# Side-chain swaps at an antibody interface with a DUF6968 protein

The target was a DUF6968 domain-containing protein from Xanthomonas, or possibly one domain of it.

Target sequence: MTSIPIGDVFAQRELEFRGGDGSKQTVVVCLGKPVRDGDGPWRCPYLIEGASFRRQFWAVGEDSMQALVLAQKTVAVELEVLGKDRGGLFTWYGDTNLGLA

Its site combined a helical face, neighbouring strands and loops, including the N-terminal tail. The binder was an antibody Fv.

Starting design: VH: QVQLQQSGPRLVRPSQTLSLTCAISGDSISSFLNFWSWIRQSPSRGLEWLGRTFYQVKWYNEYAVSVKSRITVNPDTSRNQFTLQLNSVTPEDTALYYCARIKQVVWLPDPAYWGQGTLVTVSS VL: QSALTQPASVSGSPGQSITISCTGTSSDIGFFNDVTWYQQHPDKAPKVLLYYVSKRASGVSSRFSGSKSGNTASLTISGLQAEDQADYHCSSVGITDGMVFGGGTKLTVL

Folding the sequences together gives this model.
Amino acid sequence: MTSIPIGDVFAQRELEFRGGDGSKQTVVVCLGKPVRDGDGPWRCPYLIEGASFRRQFWAVGEDSMQALVLAQKTVAVELEVLGKDRGGLFTWYGDTNLGLA
Amino acid sequence: QVQLQQSGPRLVRPSQTLSLTCAISGDSISSFLNFWSWIRQSPSRGLEWLGRTFYQVKWYNEYAVSVKSRITVNPDTSRNQFTLQLNSVTPEDTALYYCARIKQVVWLPDPAYWGQGTLVTVSS
Amino acid sequence: QSALTQPASVSGSPGQSITISCTGTSSDIGFFNDVTWYQQHPDKAPKVLLYYVSKRASGVSSRFSGSKSGNTASLTISGLQAEDQADYHCSSVGITDGMVFGGGTKLTVL
Repeated sequence: MTSIPIGDVFAQRELEFRGGDGSKQTVVVCLGKPVRDGDGPWRCPYLIEGASFRRQFWAVGEDSMQALVLAQKTVAVELEVLGKDRGGLFTWYGDTNLGLA
Repeated sequence: QVQLQQSGPRLVRPSQTLSLTCAISGDSISSFLNFWSWIRQSPSRGLEWLGRTFYQVKWYNEYAVSVKSRITVNPDTSRNQFTLQLNSVTPEDTALYYCARIKQVVWLPDPAYWGQGTLVTVSS
Repeated sequence: QSALTQPASVSGSPGQSITISCTGTSSDIGFFNDVTWYQQHPDKAPKVLLYYVSKRASGVSSRFSGSKSGNTASLTISGLQAEDQADYHCSSVGITDGMVFGGGTKLTVL
């Protein structure tokens, strides 16, 4: 099963995104509880959601802690690329260090 | 700038193993957040994802349910390439085989890059 | 058969608009925004037209647009031209497979 819902939000962070067009929106990053399907690896679902975009996927690790760490690192990469794609900038409490990896 | 160059035999006998190689230039197979994939195309089945290898904490493999019992996809980091092995082939495995790099980050431009294709015929 | 459903063929005249549908389920198209559209001319590998539902790949004309509603993604080609005659494929993350495709749509320009 590849579509892993967030479930109960395990952890979240609220960011501000200022687009290249001057638009401003709140973007929420959510991490779900890592899950394991049978004897396979652990998957940590994540969601990046704002008014104009939504990305839900997962990161893989050998245990739940590793999957959780890799989910944060993967989200950090996704946000960096999204910022470049939209010509904009993410901040957390006004800081460009989002505290995610 | 990335290029995927395929190689391998074009004729394979039934019950034997089909083996193909995808050599990567202009990027590293170890580059982060990439799915190194095999896809085939035939008139009867169209495009069909076969499987992939990818690295997060170690190399993982995922295979299509339809071929899971017969397929292996292996990375070779020292040669910057990855391979497909499909065991116990039948004429139904005759197809045009592609390797591809599929990016995990959906915002990136050019999210899918395909090799040139290799037509493999399974026949006596 | 194909995990995603596309019409087998569509036709249109130069200058018209056409739309090709790609229908899946709430566990693939409805869950992910990883919808990709490929154009494939005879004897060539598929080439990305659109990704992330509606983003155009580099060099792709603005005549190509995409959308998604519920479990159905759509490719629209406006101002149809002769060179648009090709096969068109959609893809998504599948329910169990990492990637699944539609059966393909042959577009004929009359």

Binder residues carry H: or L: for the heavy or light chain, target residues have no prefix, and numbering is sequential along each chain. All structures and binding effects were computed from modelled interfaces, not measured.

Initially, CDR-H1 and CDR-H3 covered the helical face around Val77 and Val81 and reached the strand bearing Arg55 and Phe57. CDR-H2 met Val60 and Glu62, while the light chain engaged Arg54, Arg55, Asp85 and the tail.

## Variant 1

With H:Ser30 to Asp and H:Trp59 to Phe, the predicted grip on the target was tighter than before. Neither position, in CDR-H1 and CDR-H2 respectively, touched the target consistently before or after, so the contacts left the gain unexplained. Both swaps entered the working design.

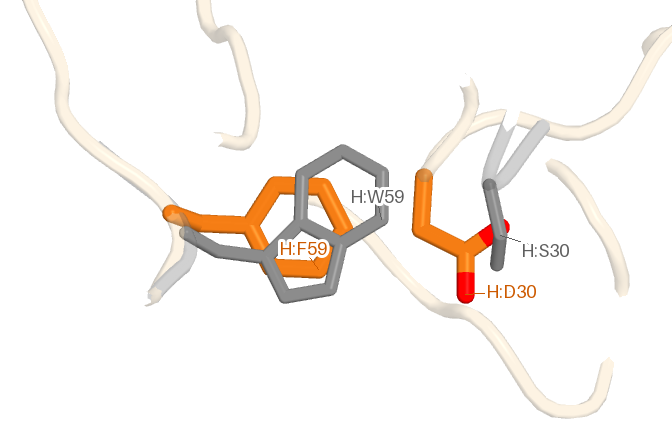
H:Ser30 to Asp and H:Trp59 to Phe, with old side chains gray and new ones orange; target residues, blue in close-ups, are too distant to appear. The close-ups each come from a single predicted structure, whose polar contacts are dashed; the discussion ignores those that don't recur across predictions.

## Variant 2

Against the working design, H:Gln56 to Leu with L:Phe31 to Tyr lost heavily on predicted affinity. H:Gln56 had rested against Val60 and hydrogen-bonded to its backbone, while L:Phe31 had covered Ser3, Ile4, Pro5 and Gln56. The variant could not be placed reliably on the target. Leucine's inability to form a side-chain hydrogen bond was a plausible cause, although the tyrosine could also have contributed.

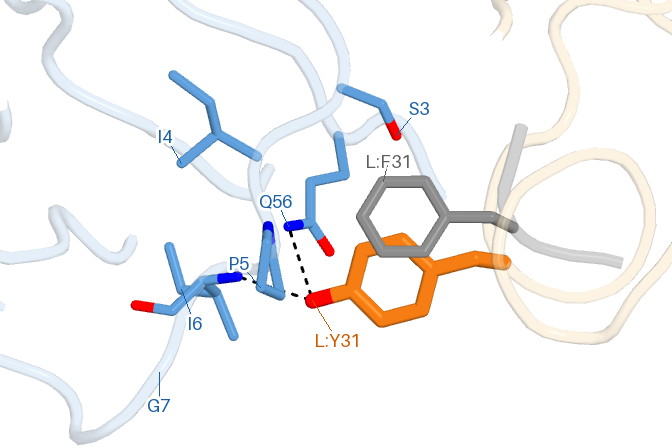
L:Phe31 to Tyr, with target Ser3, Ile4, Pro5 and Gln56.

## Variant 3

H:Phe35 to Tyr in CDR-H1 and L:Val93 to Pro in CDR-L3 together had a neutral influence on predicted binding. Tyrosine kept the ring contact with Phe57 but lost Trp58, and proline gave up valine's glancing contacts with Thr2 and Phe57. CDR-L1 lost some packing on the tail, while L:Phe32 reached Trp58, perhaps compensating. Neither swap was kept.

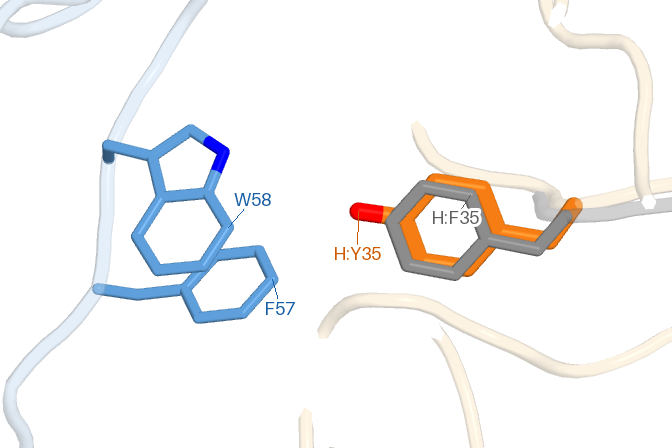
H:Phe35 to Tyr, with target Phe57 and Trp58.

## Variant 4

After H:Tyr60 to Arg and L:Asp34 to Asn, predicted affinity was greatly diminished. H:Tyr60 had lain against Pro41 and Val60 and hydrogen-bonded to Glu62, and L:Asp34 had formed a salt bridge with Arg55. No trustworthy model of the new complex emerged. Removing either the aromatic ring or the complementary negative charge could have caused the loss.

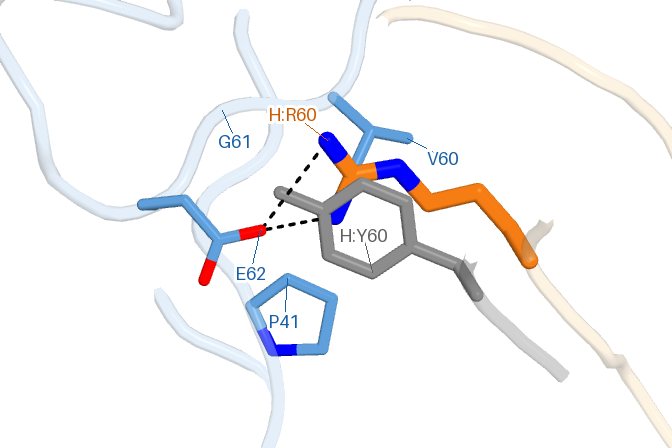
H:Tyr60 to Arg, with target Pro41, Val60, Gly61 and Glu62.

## Variant 5

With H:Gln56 to Ile and L:Gly94 to His, the computed grip was far looser than before. Glutamine had bonded to the Val60 backbone, and the glycine backbone to Thr2; the new residues could not be located with confidence. Both variants with a nonpolar residue at H:56 had fared badly, suggesting a need for the amide, though neither isolated that swap.

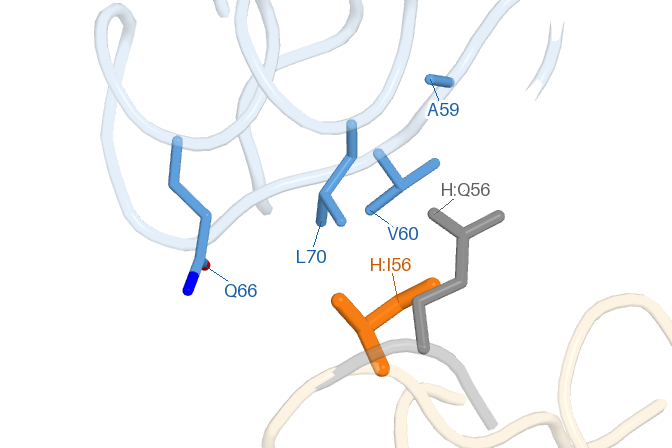
H:Gln56 to Ile, with target Ala59, Val60, Gln66 and Leu70.

## Variant 6

Against the working design, H:Lys103 to His won on predicted affinity. Neither side chain made a lasting target contact, but its CDR-H3 neighbour H:Gln104 gained a hydrogen bond to Tyr46, and H:Phe32 settled against Thr74 and Val77. Replacing a flexible cation with a compact, mostly neutral ring may have helped position the loops. The swap was carried forward.

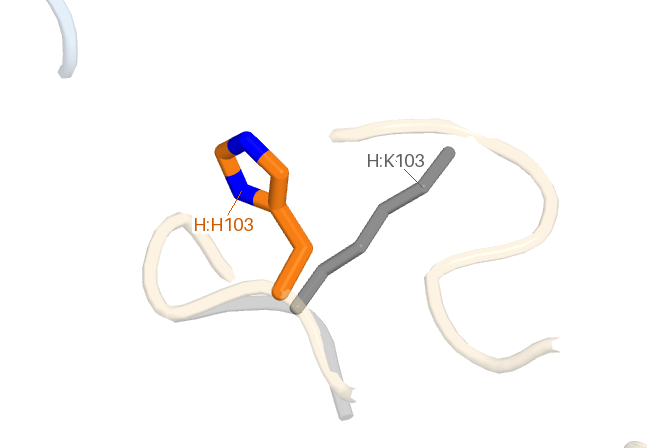
H:Lys103 to His, with no target residue near enough to show.

## Variant 7

The reversion H:Phe59 to Trp in CDR-H2 had a neutral influence on modelled binding. Neither ring engaged the target steadily, consistent with a position that accepted either aromatic residue. The working design kept phenylalanine.

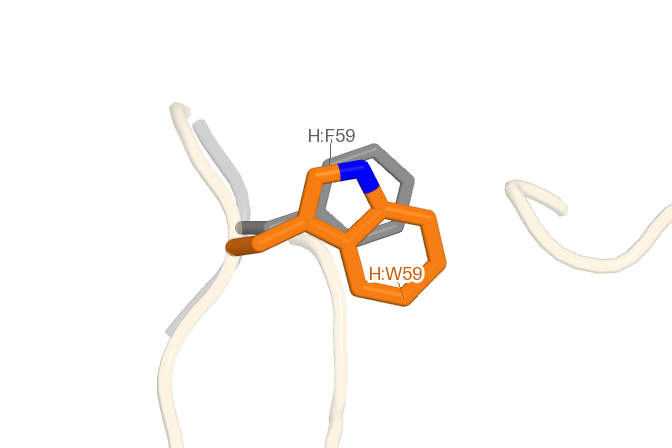
H:Phe59 to Trp, with no target residue within drawing range.

## Variant 8

After L:Phe31 to Asp and L:Val35 to Ile in CDR-L1, predicted affinity was retained. Position L:31 traded packing against Ser3, Pro5 and Gln56 for a backbone hydrogen bond to Arg54, while L:35 remained without a steady partner. L:Phe32 lost contacts, but H:Phe35 and H:Phe54 both reached Trp58. The ring at L:31 thus appeared dispensable, although neither swap was adopted.

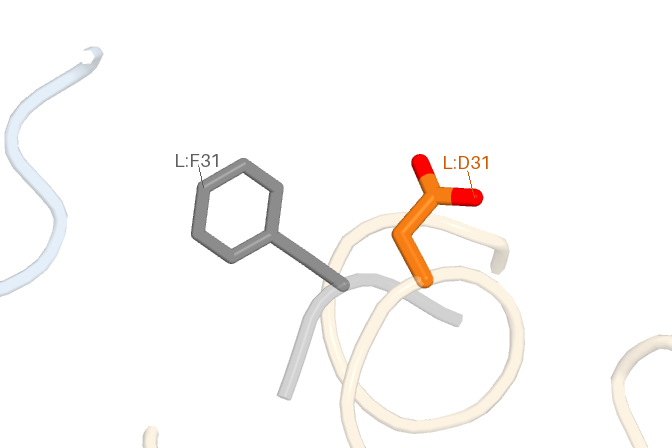
L:Phe31 to Asp, with the old binder overlaid on the new pose and no target residue close enough to draw.

## Variant 9

With H:Phe32 to Ser and L:Ser27 to Tyr, the expected grip was much looser. H:Phe32 had spanned Lys73, Thr74 and Val77, whereas L:Ser27 had only grazed Ser3. Neither replacement held a contact. Losing a broad nonpolar cover over the helix seemed the likelier cause, but a cost from the bulky tyrosine could not be excluded.

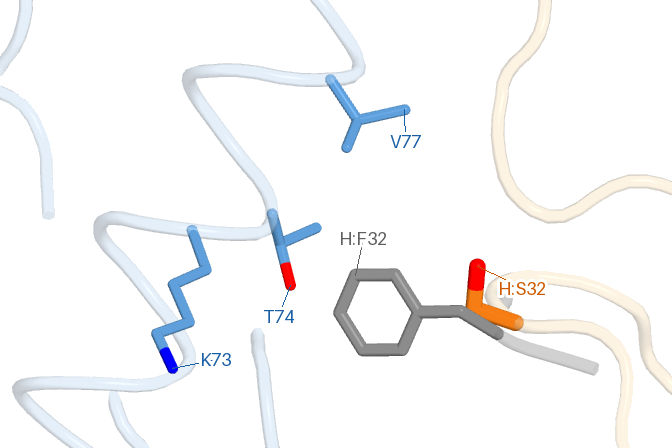
H:Phe32 to Ser, with target Lys73, Thr74 and Val77.

## Variant 10

Against the working design, H:Ala112 to Tyr with L:Phe31 to Asn won on computed affinity. Like aspartate earlier, asparagine exchanged the ring's packing for a backbone hydrogen bond to Arg54, and H:Phe35 and H:Phe54 again met Trp58. Position H:112, in CDR-H3, had no stable contact in either form, and H:Arg52 came close to the like-charged Arg43. Similar contact changes had given only a tie in variant 8, so they did not establish the source of the gain. Both swaps were carried forward.

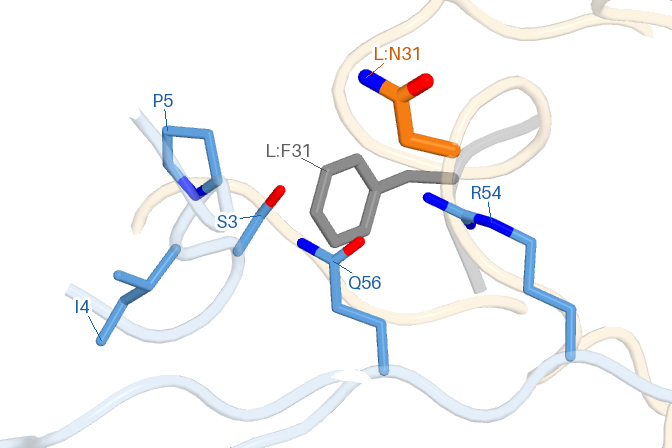
L:Phe31 to Asn, with target Ser3, Ile4, Pro5, Arg54 and Gln56.

## Variant 11

H:Phe35 to Tyr and L:Gly98 to Gln together strongly disfavored predicted binding. Phenylalanine had pressed against Phe57 and Trp58, but tyrosine merely brushed Phe57, and glutamine lost glycine's faint contact with Thr2. H:Phe54 also left Trp58, and H:Gln56 lost its bond to Val60. Because the same tyrosine had been tolerated in variant 3, the glutamine or the changed background may have mattered.

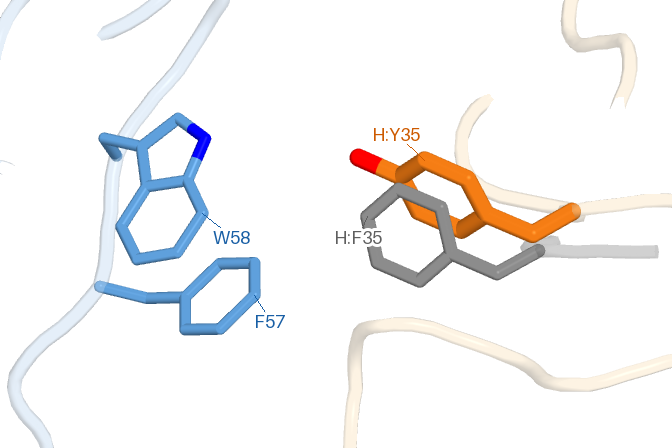
H:Phe35 to Tyr, beside target Phe57 and Trp58.

## Variant 12

After L:Phe32 to Leu and L:Gly94 to Lys, modelled affinity was retained. Leucine stayed against Gln56 but left Ser3. Lysine lost glycine's backbone pairing with Ser3 and only skimmed Phe57. New contacts from L:Ile95 to Gln56 and Trp58 may have offset these losses. The working design was unchanged.

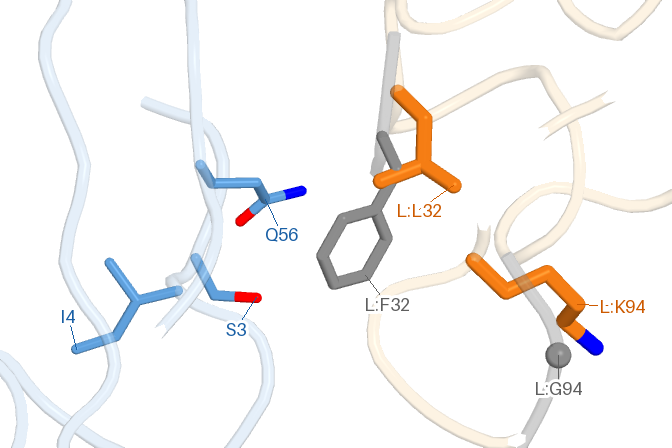
L:Phe32 to Leu and L:Gly94 to Lys, with target Ser3, Ile4 and Gln56.

## Variant 13

With H:Arg52 to Glu and L:Phe32 to Asp, the predicted grip was no tighter or looser than before. Glutamate removed the positive charge near Arg43, lay against Met1 and hydrogen-bonded to its backbone. Aspartate lost the ring's contacts with Ser3 and Gln56. The effects may have cancelled, or both may have been small. Neither swap was kept.

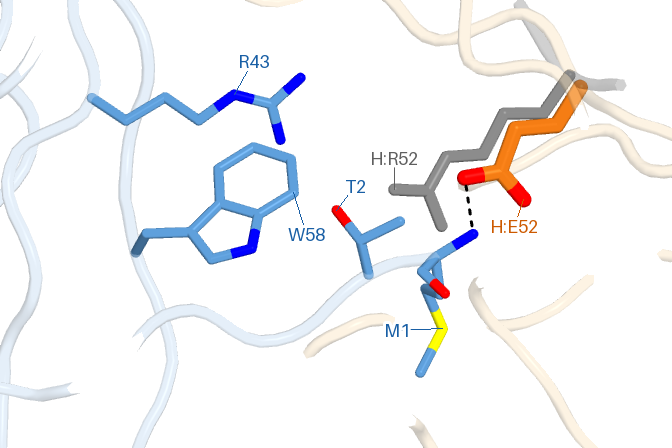
H:Arg52 to Glu, with target Met1, Thr2, Arg43 and Trp58.

## Variant 14

Against the working design, H:Gln104 to Leu with L:Gly94 to Asp lost on predicted affinity. Leucine preserved the backbone bond to Arg55 and the contact with Phe57, and added packing against Thr74 and Glu78. It could not, however, reproduce glutamine's hydrogen bonds to Tyr46 and the Trp58 backbone. Aspartate lost the backbone pairing with Ser3. Losing that pairing had been tolerable in variant 12, which pointed tentatively to the missing amide.

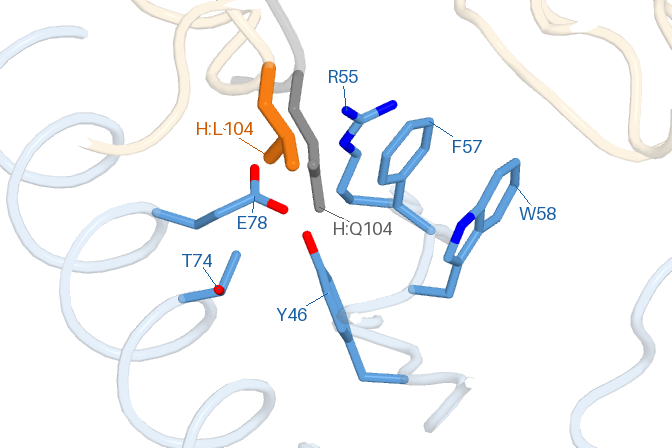
H:Gln104 to Leu, with target Tyr46, Arg55, Phe57, Trp58, Thr74 and Glu78.

## Variant 15

The reversion H:Asp30 to Ser, together with L:Thr96 to Ile, had a neutral influence on computed binding. Position H:30 still lacked a steady partner, and isoleucine touched Met1 and Thr2 as lightly as threonine had. Each swap from variant 1 had now been undone without evident cost, leaving that gain unassigned. The working design stayed as it was.

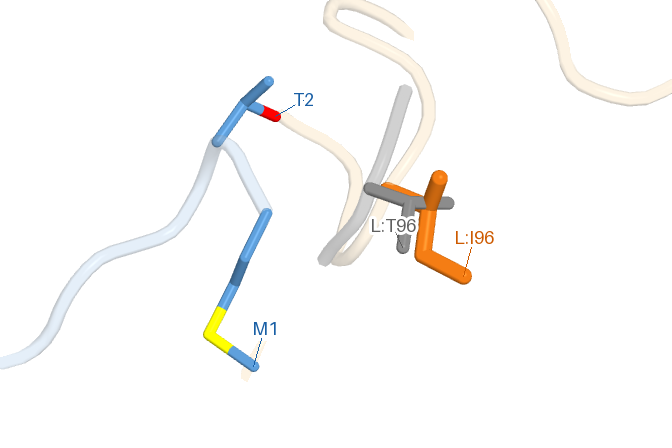
L:Thr96 to Ile, with target Met1 and Thr2.

## Variant 16

After H:Phe54 to Val and H:Gln104 to Met, predicted affinity was diminished. The smaller valine lost the ring's contacts with Trp58 and Val60. Methionine, like leucine, kept Arg55 and Phe57 but lacked the hydrogen bonds to Tyr46 and Trp58. This again fitted a preference for an amide at H:104, although the lost ring could equally have contributed.

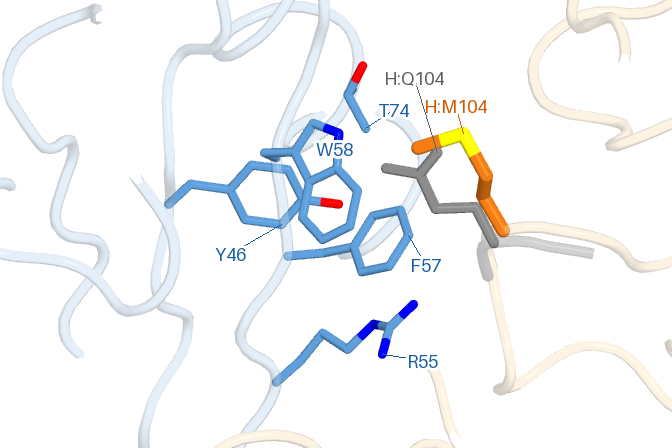
H:Gln104 to Met, with target Tyr46, Arg55, Phe57, Trp58 and Thr74.

## Variant 17

With H:Arg52 to Tyr, the modelled grip was about the same as before. Tyrosine removed the like-charge pairing with Arg43, rested on Met1 and bonded to the Thr2 backbone, while L:Ile95 lost its own backbone bond to Thr2. As in variant 13, the repulsion seemed either mild or balanced by rearranged tail contacts. The swap was not adopted.

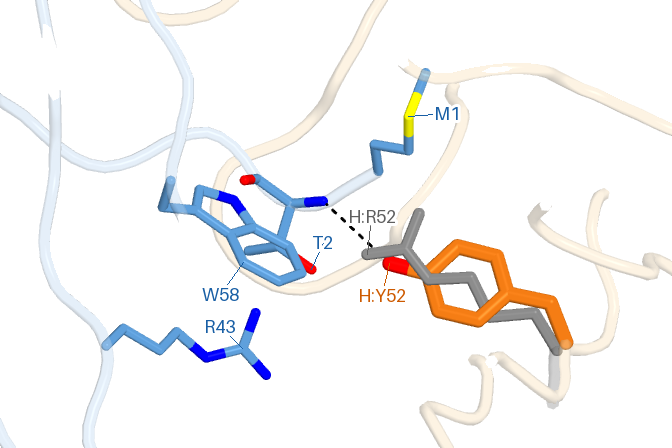
H:Arg52 to Tyr, with target Met1, Thr2, Arg43 and Trp58.

## The final design and the target's preferences

The best design was variant 10, predicted to bind far better than the start, with a confidently modelled interface. It carried H:Ser30 to Asp, H:Trp59 to Phe, H:Lys103 to His, H:Ala112 to Tyr and L:Phe31 to Asn.

Final design: VH: QVQLQQSGPRLVRPSQTLSLTCAISGDSIDSFLNFWSWIRQSPSRGLEWLGRTFYQVKFYNEYAVSVKSRITVNPDTSRNQFTLQLNSVTPEDTALYYCARIHQVVWLPDPYYWGQGTLVTVSS VL: QSALTQPASVSGSPGQSITISCTGTSSDIGNFNDVTWYQQHPDKAPKVLLYYVSKRASGVSSRFSGSKSGNTASLTISGLQAEDQADYHCSSVGITDGMVFGGGTKLTVL

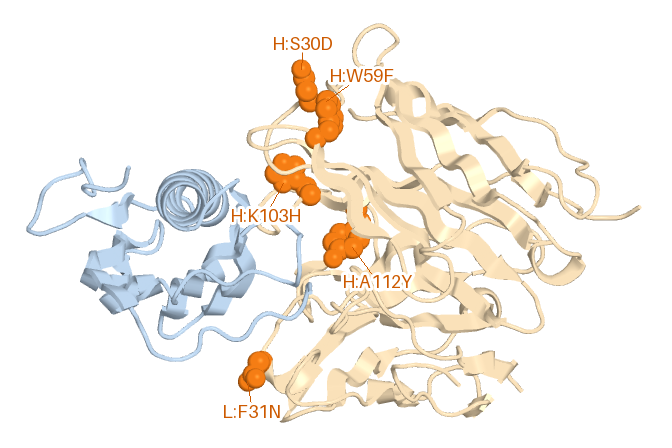
The final complex, with the target pale blue, the binder pale orange and side chains that differ from the start as orange spheres.

The predictions favored aromatic packing combined with well-placed amides. Phenylalanines at H:32, H:35 and H:54 covered Val77, Phe57, Trp58 and Val60, while glutamines at H:56 and H:104 bonded to the strand backbone, the latter also to Tyr46. H:Tyr60 supplied a hydrogen bond to Glu62, and L:Asp34 a countercharge for Arg55. The evidence for each came from paired swaps. H:Trp107 and its nonpolar neighbours around Val81, and the salt bridges from H:Lys58 to Glu62 and L:Lys55 to Asp85, also belonged to the modelled interface but were never varied.

The models argued against making either glutamine nonpolar, shrinking the rings at H:32 or H:54, or replacing H:Tyr60 and L:Asp34 together. They allowed more freedom at H:52, L:32 and L:96, and accepted small polar residues at L:31. They also favored attention to positions just outside the contact surface, since histidine at H:103 improved predicted affinity on its own without steadily touching the target.